Reading the interface of a nanobody against a MATH domain protein

The starting design is a 114-residue nanobody that meets its target, a MATH domain-containing protein from Coluteocarpeae, with all three CDR loops and part of its framework. Every structure and binding effect described here is inferred by computation, and none is an experimental observation.

Target: MPVGASAPMLTWVIKDFKSVQDPKVIESPEFESGGCKWCVMFYPKGVTGHLSMSMYMAVVDSEDKPPGWKIDAKVWLSIESQSERMVLDGEEIRFDAECPKWGMSNWFRLHKPKDCFLDLHGDLKIEAHVEVVHKSRV

Starting design: QVQLQESGGGLVQAGGSLRLSCAASGSDISGDEAGWYRQAPGKQREFVAISGVRYTVYAGSVKGRFTISRDNAKNTVYLQMNSLEPEDTAVYYCNVWKGDVDYWGQGTQVTVSA

Predicted complex (target, then binder):
Amino acid sequence: MPVGASAPMLTWVIKDFKSVQDPKVIESPEFESGGCKWCVMFYPKGVTGHLSMSMYMAVVDSEDKPPGWKIDAKVWLSIESQSERMVLDGEEIRFDAECPKWGMSNWFRLHKPKDCFLDLHGDLKIEAHVEVVHKSRV
Amino acid sequence: QVQLQESGGGLVQAGGSLRLSCAASGSDISGDEAGWYRQAPGKQREFVAISGVRYTVYAGSVKGRFTISRDNAKNTVYLQMNSLEPEDTAVYYCNVWKGDVDYWGQGTQVTVSA
């Protein structure tokens, strides 16, 4: 999270993660920042369905936006493990029709040895924050 | 198939610097996640730095001292290691994630003496 922020814009708990069996993708509740709507897209088995866990910040209703739309933003995504947070941040991320989401295809790569990415209840805790720097035709 | 060859390891005094290189062959890796991991004696392998297409992330213990970079024309990933500490002593492995498969190099030894 950025320095000086008191709380994330999204705190999202996926309950009982080990029982998640069917959906290829789970979308968080929507949230607003910079006059734009955002959500987190979570792939419990990765975007290809094999041995990974993918997670992305996404622009909601991106297909409904006028041609040539652009949003430049600072983005933070994290998964809180039992001892530490797996954090991905980007300083100047452009979202547009070609790239309406941003994130990492395999979050297991950030997992530290002897840590657990689920809490004591088996839940996955996700936090997100986005700061719009510039936008056009939105 | 991707083949990875690390180089640049060696013995260095604390406070010194080394630059590791990872040359890839067999496929272009410019669009893939690539990174460095390390394994110290008696410890599990841990991530050091990962360079994705649109992101870079560092382990907390190396942030500000290490810099990952790429030369896509040479199909090569680098790790610049500054202000080295004895705790950085490990075998360093290059990794590429391509087509849902991890590819690993053979590793290069880095030894930091007090």

Numbering runs sequentially along each chain, with no antibody scheme applied. In the binder's CDR2, R54 and Y55 lie against the target's strands around W102. The target's helical R109 is surrounded by the binder's E33, I50, N95 and D102, while its neighbour L110 meets the binder's F47 and V57. Framework residues Q44 and E46 rest on the target's P113, and D100 in CDR3 hydrogen-bonds to the target's T48. Each variant is built on the best design so far, the incumbent, and compared with it.

1. Does Y to H at position 55 impair binding? Yes, predicted binding is badly impaired. This CDR2 tyrosine covers a hydrophobic patch formed by the target's L88, W102 and M104, and with histidine the binder cannot be placed reliably. A smaller, more polar ring probably covers the patch too poorly, so Y55 stays.

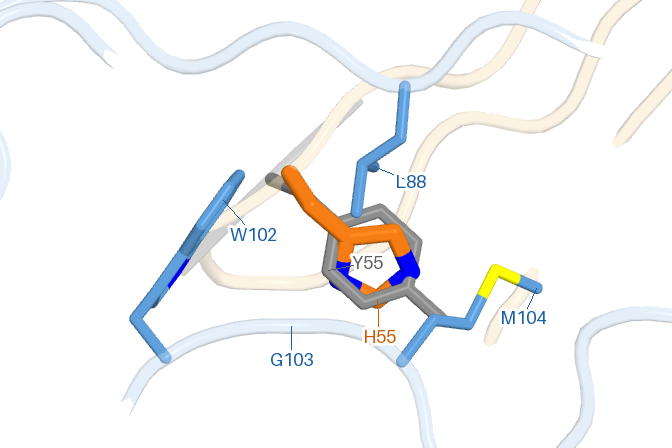
Y to H at position 55 beside the target's L88, W102 and M104, with the old side chain gray, the new one orange and target residues blue. These views use one predicted model apiece and draw its polar contacts as dashes; the text follows the consensus of the predictions, so the two can differ.

2. What is the expected affinity change for Y to E at position 55? A large decrease, with no dependable model of the complex. Burying a carboxylate among nonpolar side chains is costly, and the target's nearby D89 may repel it. Both replacements suggest that this site wants a large, mostly nonpolar surface.

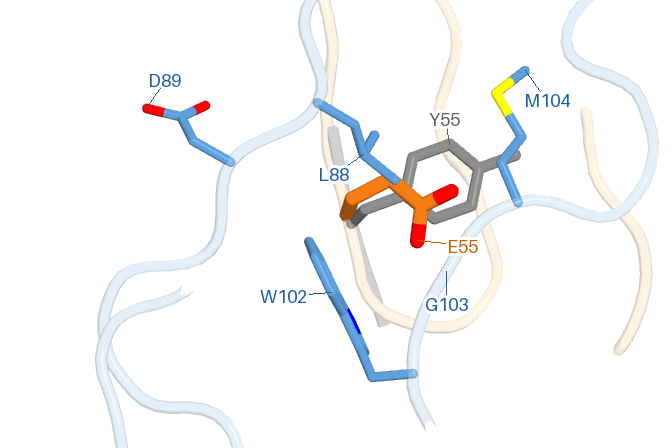
Y to E at position 55, laid onto the earlier pose near the target's L88, D89, W102 and M104.

3. Is the variant with E to Y at position 33 and I to V at position 50 a weaker or stronger partner? Much weaker, the prediction says. In CDR1, E33 hydrogen-bonds to the target's S105 and forms a salt bridge with R109, against which I50 of CDR2 also rests. The variant's placement is uncertain. Losing the charge or shortening the isoleucine could each leave that arginine poorly held, and we cannot separate the two.

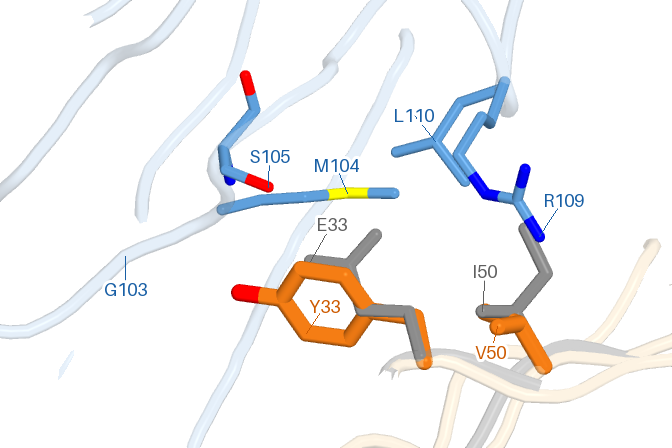
E to Y at position 33 and I to V at position 50, laid onto the earlier pose by the target's M104, S105, R109 and L110.

4. In the model, do R to G at position 54 and D to Y at position 100 tighten or loosen the complex? They loosen it greatly, leaving no trustworthy arrangement. The binder's R54 lies along the target's W102, bonds to it through its own backbone, and reaches the backbone of the target's R94. Glycine has no side chain to offer and makes the loop more flexible. Tyrosine meanwhile replaces the aspartate bonded to the target's T48, so either mutation could be responsible.

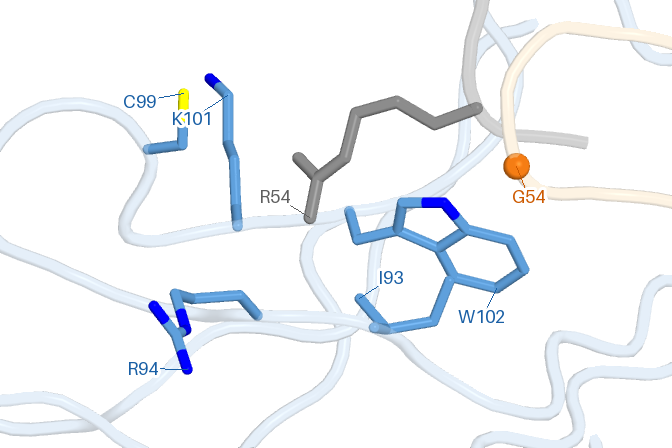
R to G at position 54, with the target's R94, C99, K101 and W102.

5. Is binding better after D to Y at position 102, or not? Better, as computed. This CDR3 position trades a salt bridge with the target's R109 for a hydrogen bond to N106. Elsewhere, the binder's Q44 gains a bond to the backbone of the target's K114, and R54 settles against the target's C99. The salt bridge appears dispensable, perhaps because the longer tyrosine lets the whole binder seat better. This variant becomes the incumbent.

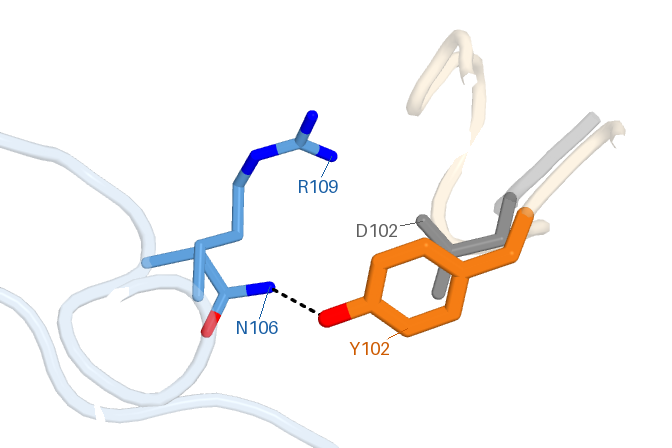
D to Y at position 102, with the target's N106 and R109.

6. Does W to T at position 97, together with Y to R at position 102, make a better binder than the incumbent? No, it is predicted to be far poorer, and its position on the target is unresolved. W97 in CDR3 spreads across the target's S52, S105, N106 and R109, an area threonine is too small to cover. Arginine replaces the tyrosine bonded to N106 and brings positive charge near R109. Both are plausible causes.

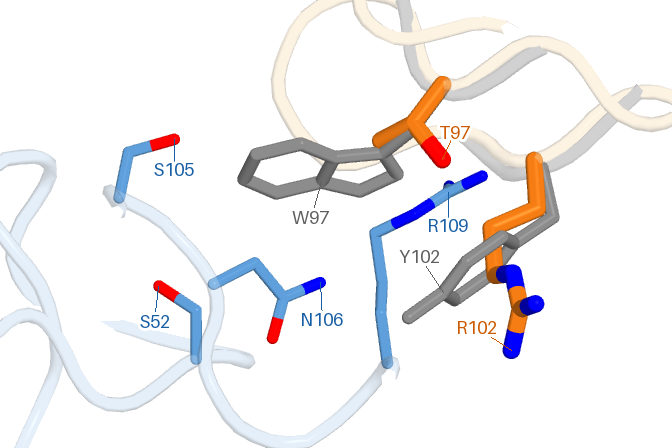
W to T at position 97 and Y to R at position 102, laid onto the earlier pose near the target's S52, S105, N106 and R109.

7. Does D to G at position 100 impair binding? Yes, severely, in the computation. In the incumbent this aspartate touches the target's T48 and hydrogen-bonds to both T48 and H50. With glycine, no convincing complex emerges, which suggests that CDR3 needs a polar hold on this target loop. The incumbent keeps D100.

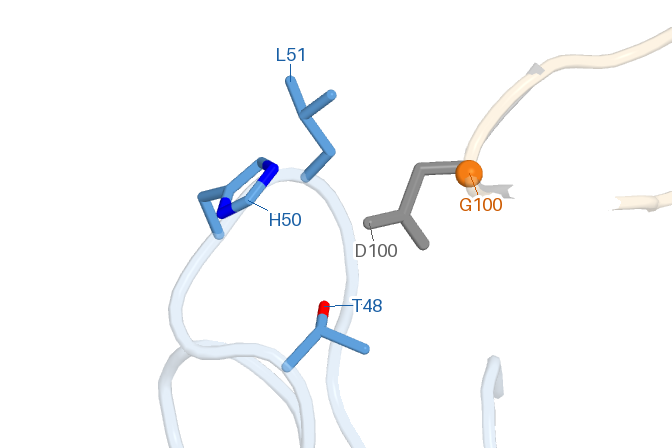
D to G at position 100, laid onto the earlier pose beside the target's T48, H50 and L51.

8. What affinity change should we expect from Y to H at position 102? A steep predicted fall, with the binder's placement left in doubt. Histidine is aromatic and can form hydrogen bonds, but it is shorter than tyrosine. It may fail to reach the target's N106, and it lacks the negative charge that let the original aspartate pair with R109.

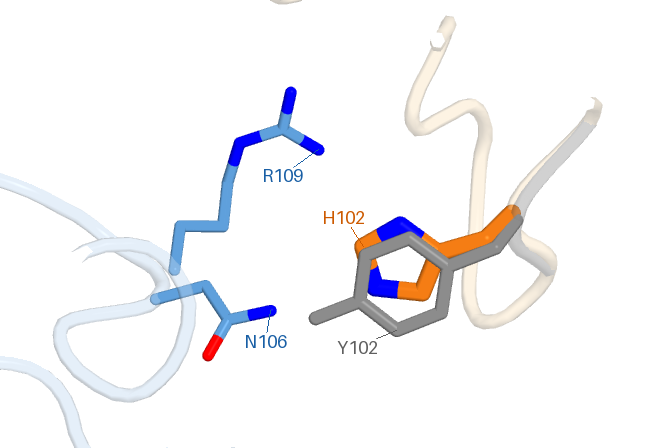
Y to H at position 102, laid onto the earlier pose with the target's N106 and R109.

9. Is the variant with G to D at position 99 and D to G at position 100 a weaker or stronger partner? Stronger, the model indicates. Binder position 99, previously without a lasting contact, now hydrogen-bonds through its backbone to the target's H50, while G100 only grazes that residue. In the framework, Q44 gains contact with the target's K112 and a bond to D115, and E46 forms a salt bridge with K112. Since G100 alone does badly, D99 makes the difference in this background, possibly by shaping the loop so that its backbone takes over the hold. Both mutations join Y102 in the new incumbent.

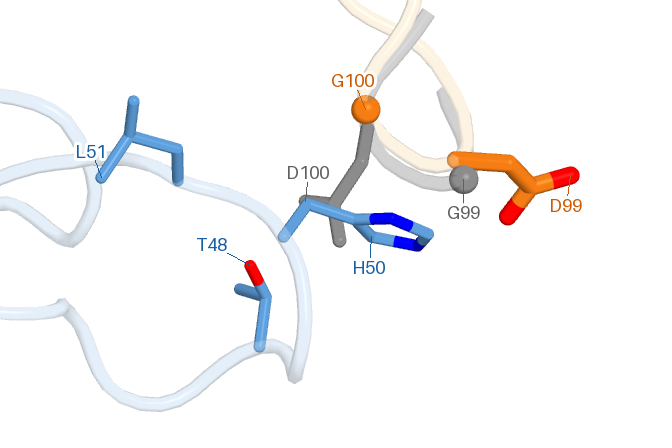
G to D at position 99 and D to G at position 100, with the target's T48, H50 and L51.

10. Does D to Y at position 99 tighten or loosen the modelled complex? It loosens it sharply, and no reliable binding geometry remains. The aspartate's bond to the target's H50 uses backbone atoms that tyrosine also has, so the contacts alone do not explain this. Aspartate may favor a turn that neither tyrosine nor the earlier glycine supports as well.

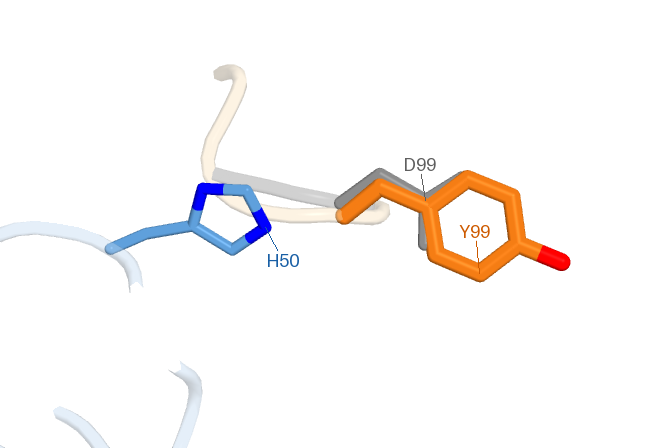
D to Y at position 99, laid onto the earlier pose next to the target's H50.

11. Is binding better after I to M at position 50 and D to Y at position 99? No, it is predicted to be much worse. Neither new residue keeps a consistent contact, where the old ones met the target's R109 and H50, respectively. The binder shifts, and its R54, T56 and Y58 pair backbone to backbone with the target's E91, D89 and V87. Its E33, Y37 and Q44 lose contacts with the target's S105, R109 and K112. Y99 is already harmful alone, so we learn little about methionine.

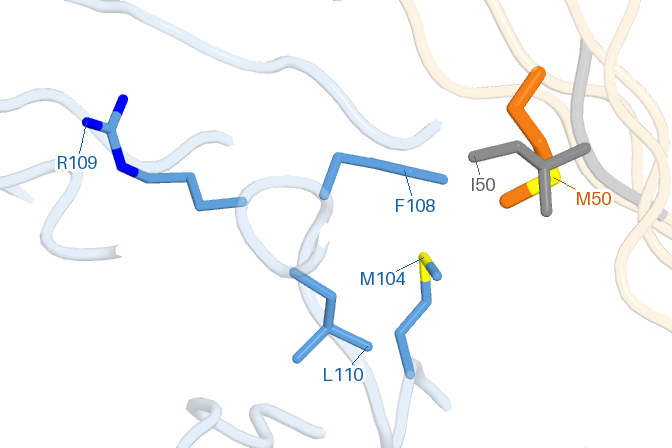
I to M at position 50, with the target's M104, F108, R109 and L110.

12. Does I to W at position 50, with R to F at position 54, improve on the incumbent? No, the computed result is far poorer, with no credible fit. Tryptophan may crowd the space where isoleucine meets the target's R109. Phenylalanine could still lie against the target's C99 and W102, but cannot make arginine's hydrogen bonds to the backbones of R94 and K101. The blame cannot be divided.

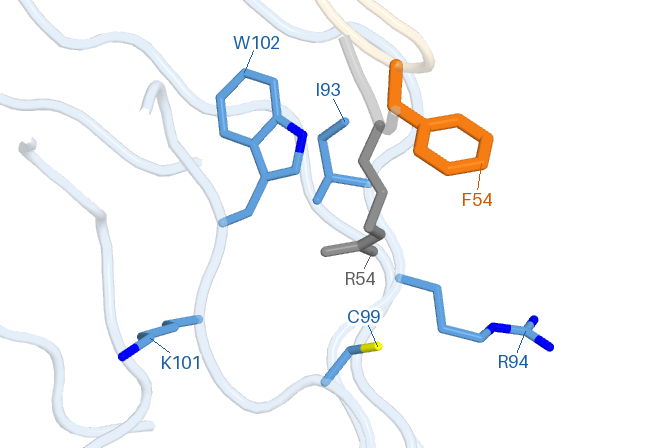
R to F at position 54, with the target's R94, C99, K101 and W102.

13. Do T to P at position 56 and G to P at position 100 impair binding? Yes, heavily, by prediction. In CDR2, position 56 loses its faint contact with the target's D89. P100 does rest against the target's H50, and the binder's E33 and I50 gain contacts with S105 and M104. However, Q44 loses its hold on the target's K112, K114 and D115. Either proline might constrain its loop enough to tilt the framework away.

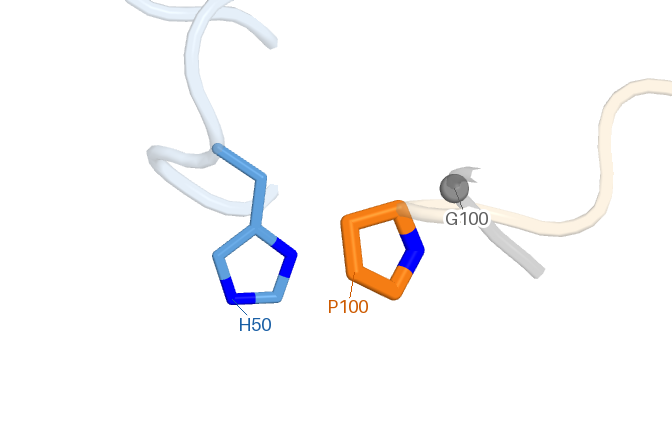
G to P at position 100, beside the target's H50.

14. What is the expected affinity change for G to L at position 100 with Y to N at position 102? A large decrease. Leucine reaches the target's T48, but asparagine gives up the bond to N106 and merely brushes R109. The binder's E33 gains contact with R109, while Q44 trades its links to the target's K112, K114 and D115 for contact with P113. The added contacts apparently fail to cover the losses, though neither mutation is tested alone.

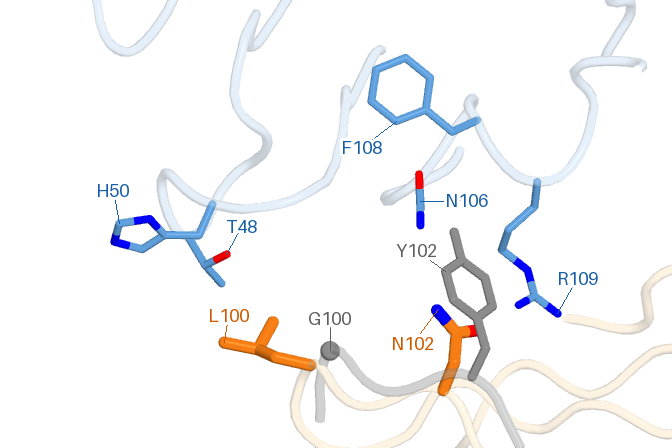
G to L at position 100 and Y to N at position 102, with the target's T48, H50, N106 and R109.

15. Is the variant with G to R at position 100 a weaker or stronger partner? Far weaker, in the model, and it cannot be positioned with any assurance. Glycine only skims the target's H50, so little direct contact is at stake. More likely the loop, with D99 in place, needs glycine's flexibility or has no room for a long, charged side chain.

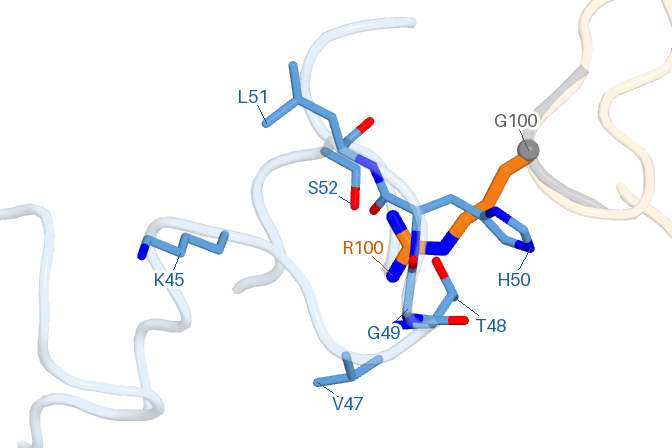
G to R at position 100, laid onto the earlier pose near the target's K45, T48, H50 and S52.

The best design overall is variant 9, carrying G to D at position 99, D to G at position 100 and D to Y at position 102. Its interface is modelled with confidence, and it is predicted to bind far better than the start.

Final design: QVQLQESGGGLVQAGGSLRLSCAASGSDISGDEAGWYRQAPGKQREFVAISGVRYTVYAGSVKGRFTISRDNAKNTVYLQMNSLEPEDTAVYYCNVWKDGVYYWGQGTQVTVSA

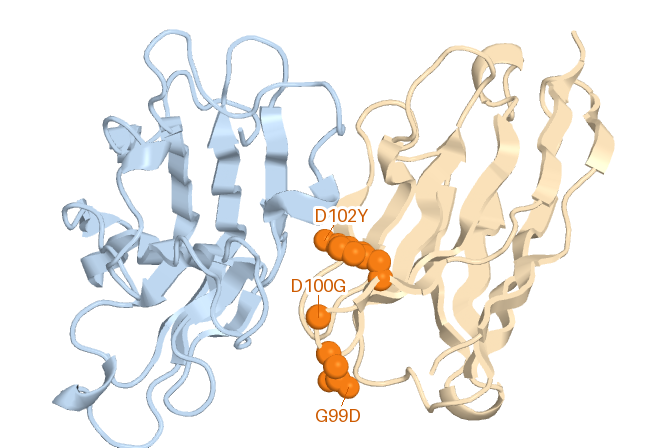
The final complex, with the target pale blue, the binder pale orange and the side chains that differ from the start as orange spheres.

So what does this target want? The predictions favor a large aromatic at binder position 55, over the target's L88, W102 and M104, and tyrosine at binder position 102, reaching N106. They favor aspartate at 99 paired with glycine at 100 beside the target's H50. They also support keeping the acidic E33, compact hydrophobic I50, hydrogen-bonding R54 and broad W97, although these are only ever changed alongside another position. The framework appears to matter too: F47 meets the target's L110, and Q44 gains contacts with the K112 to D115 loop in both improvements.

The predictions argue against smaller polar or acidic residues at binder position 55, histidine at 102, tyrosine at 99, and glycine at 100 without the neighbouring aspartate. Once D99 is present, every variant that puts a side chain at 100 fares much worse, even when it adds a local contact.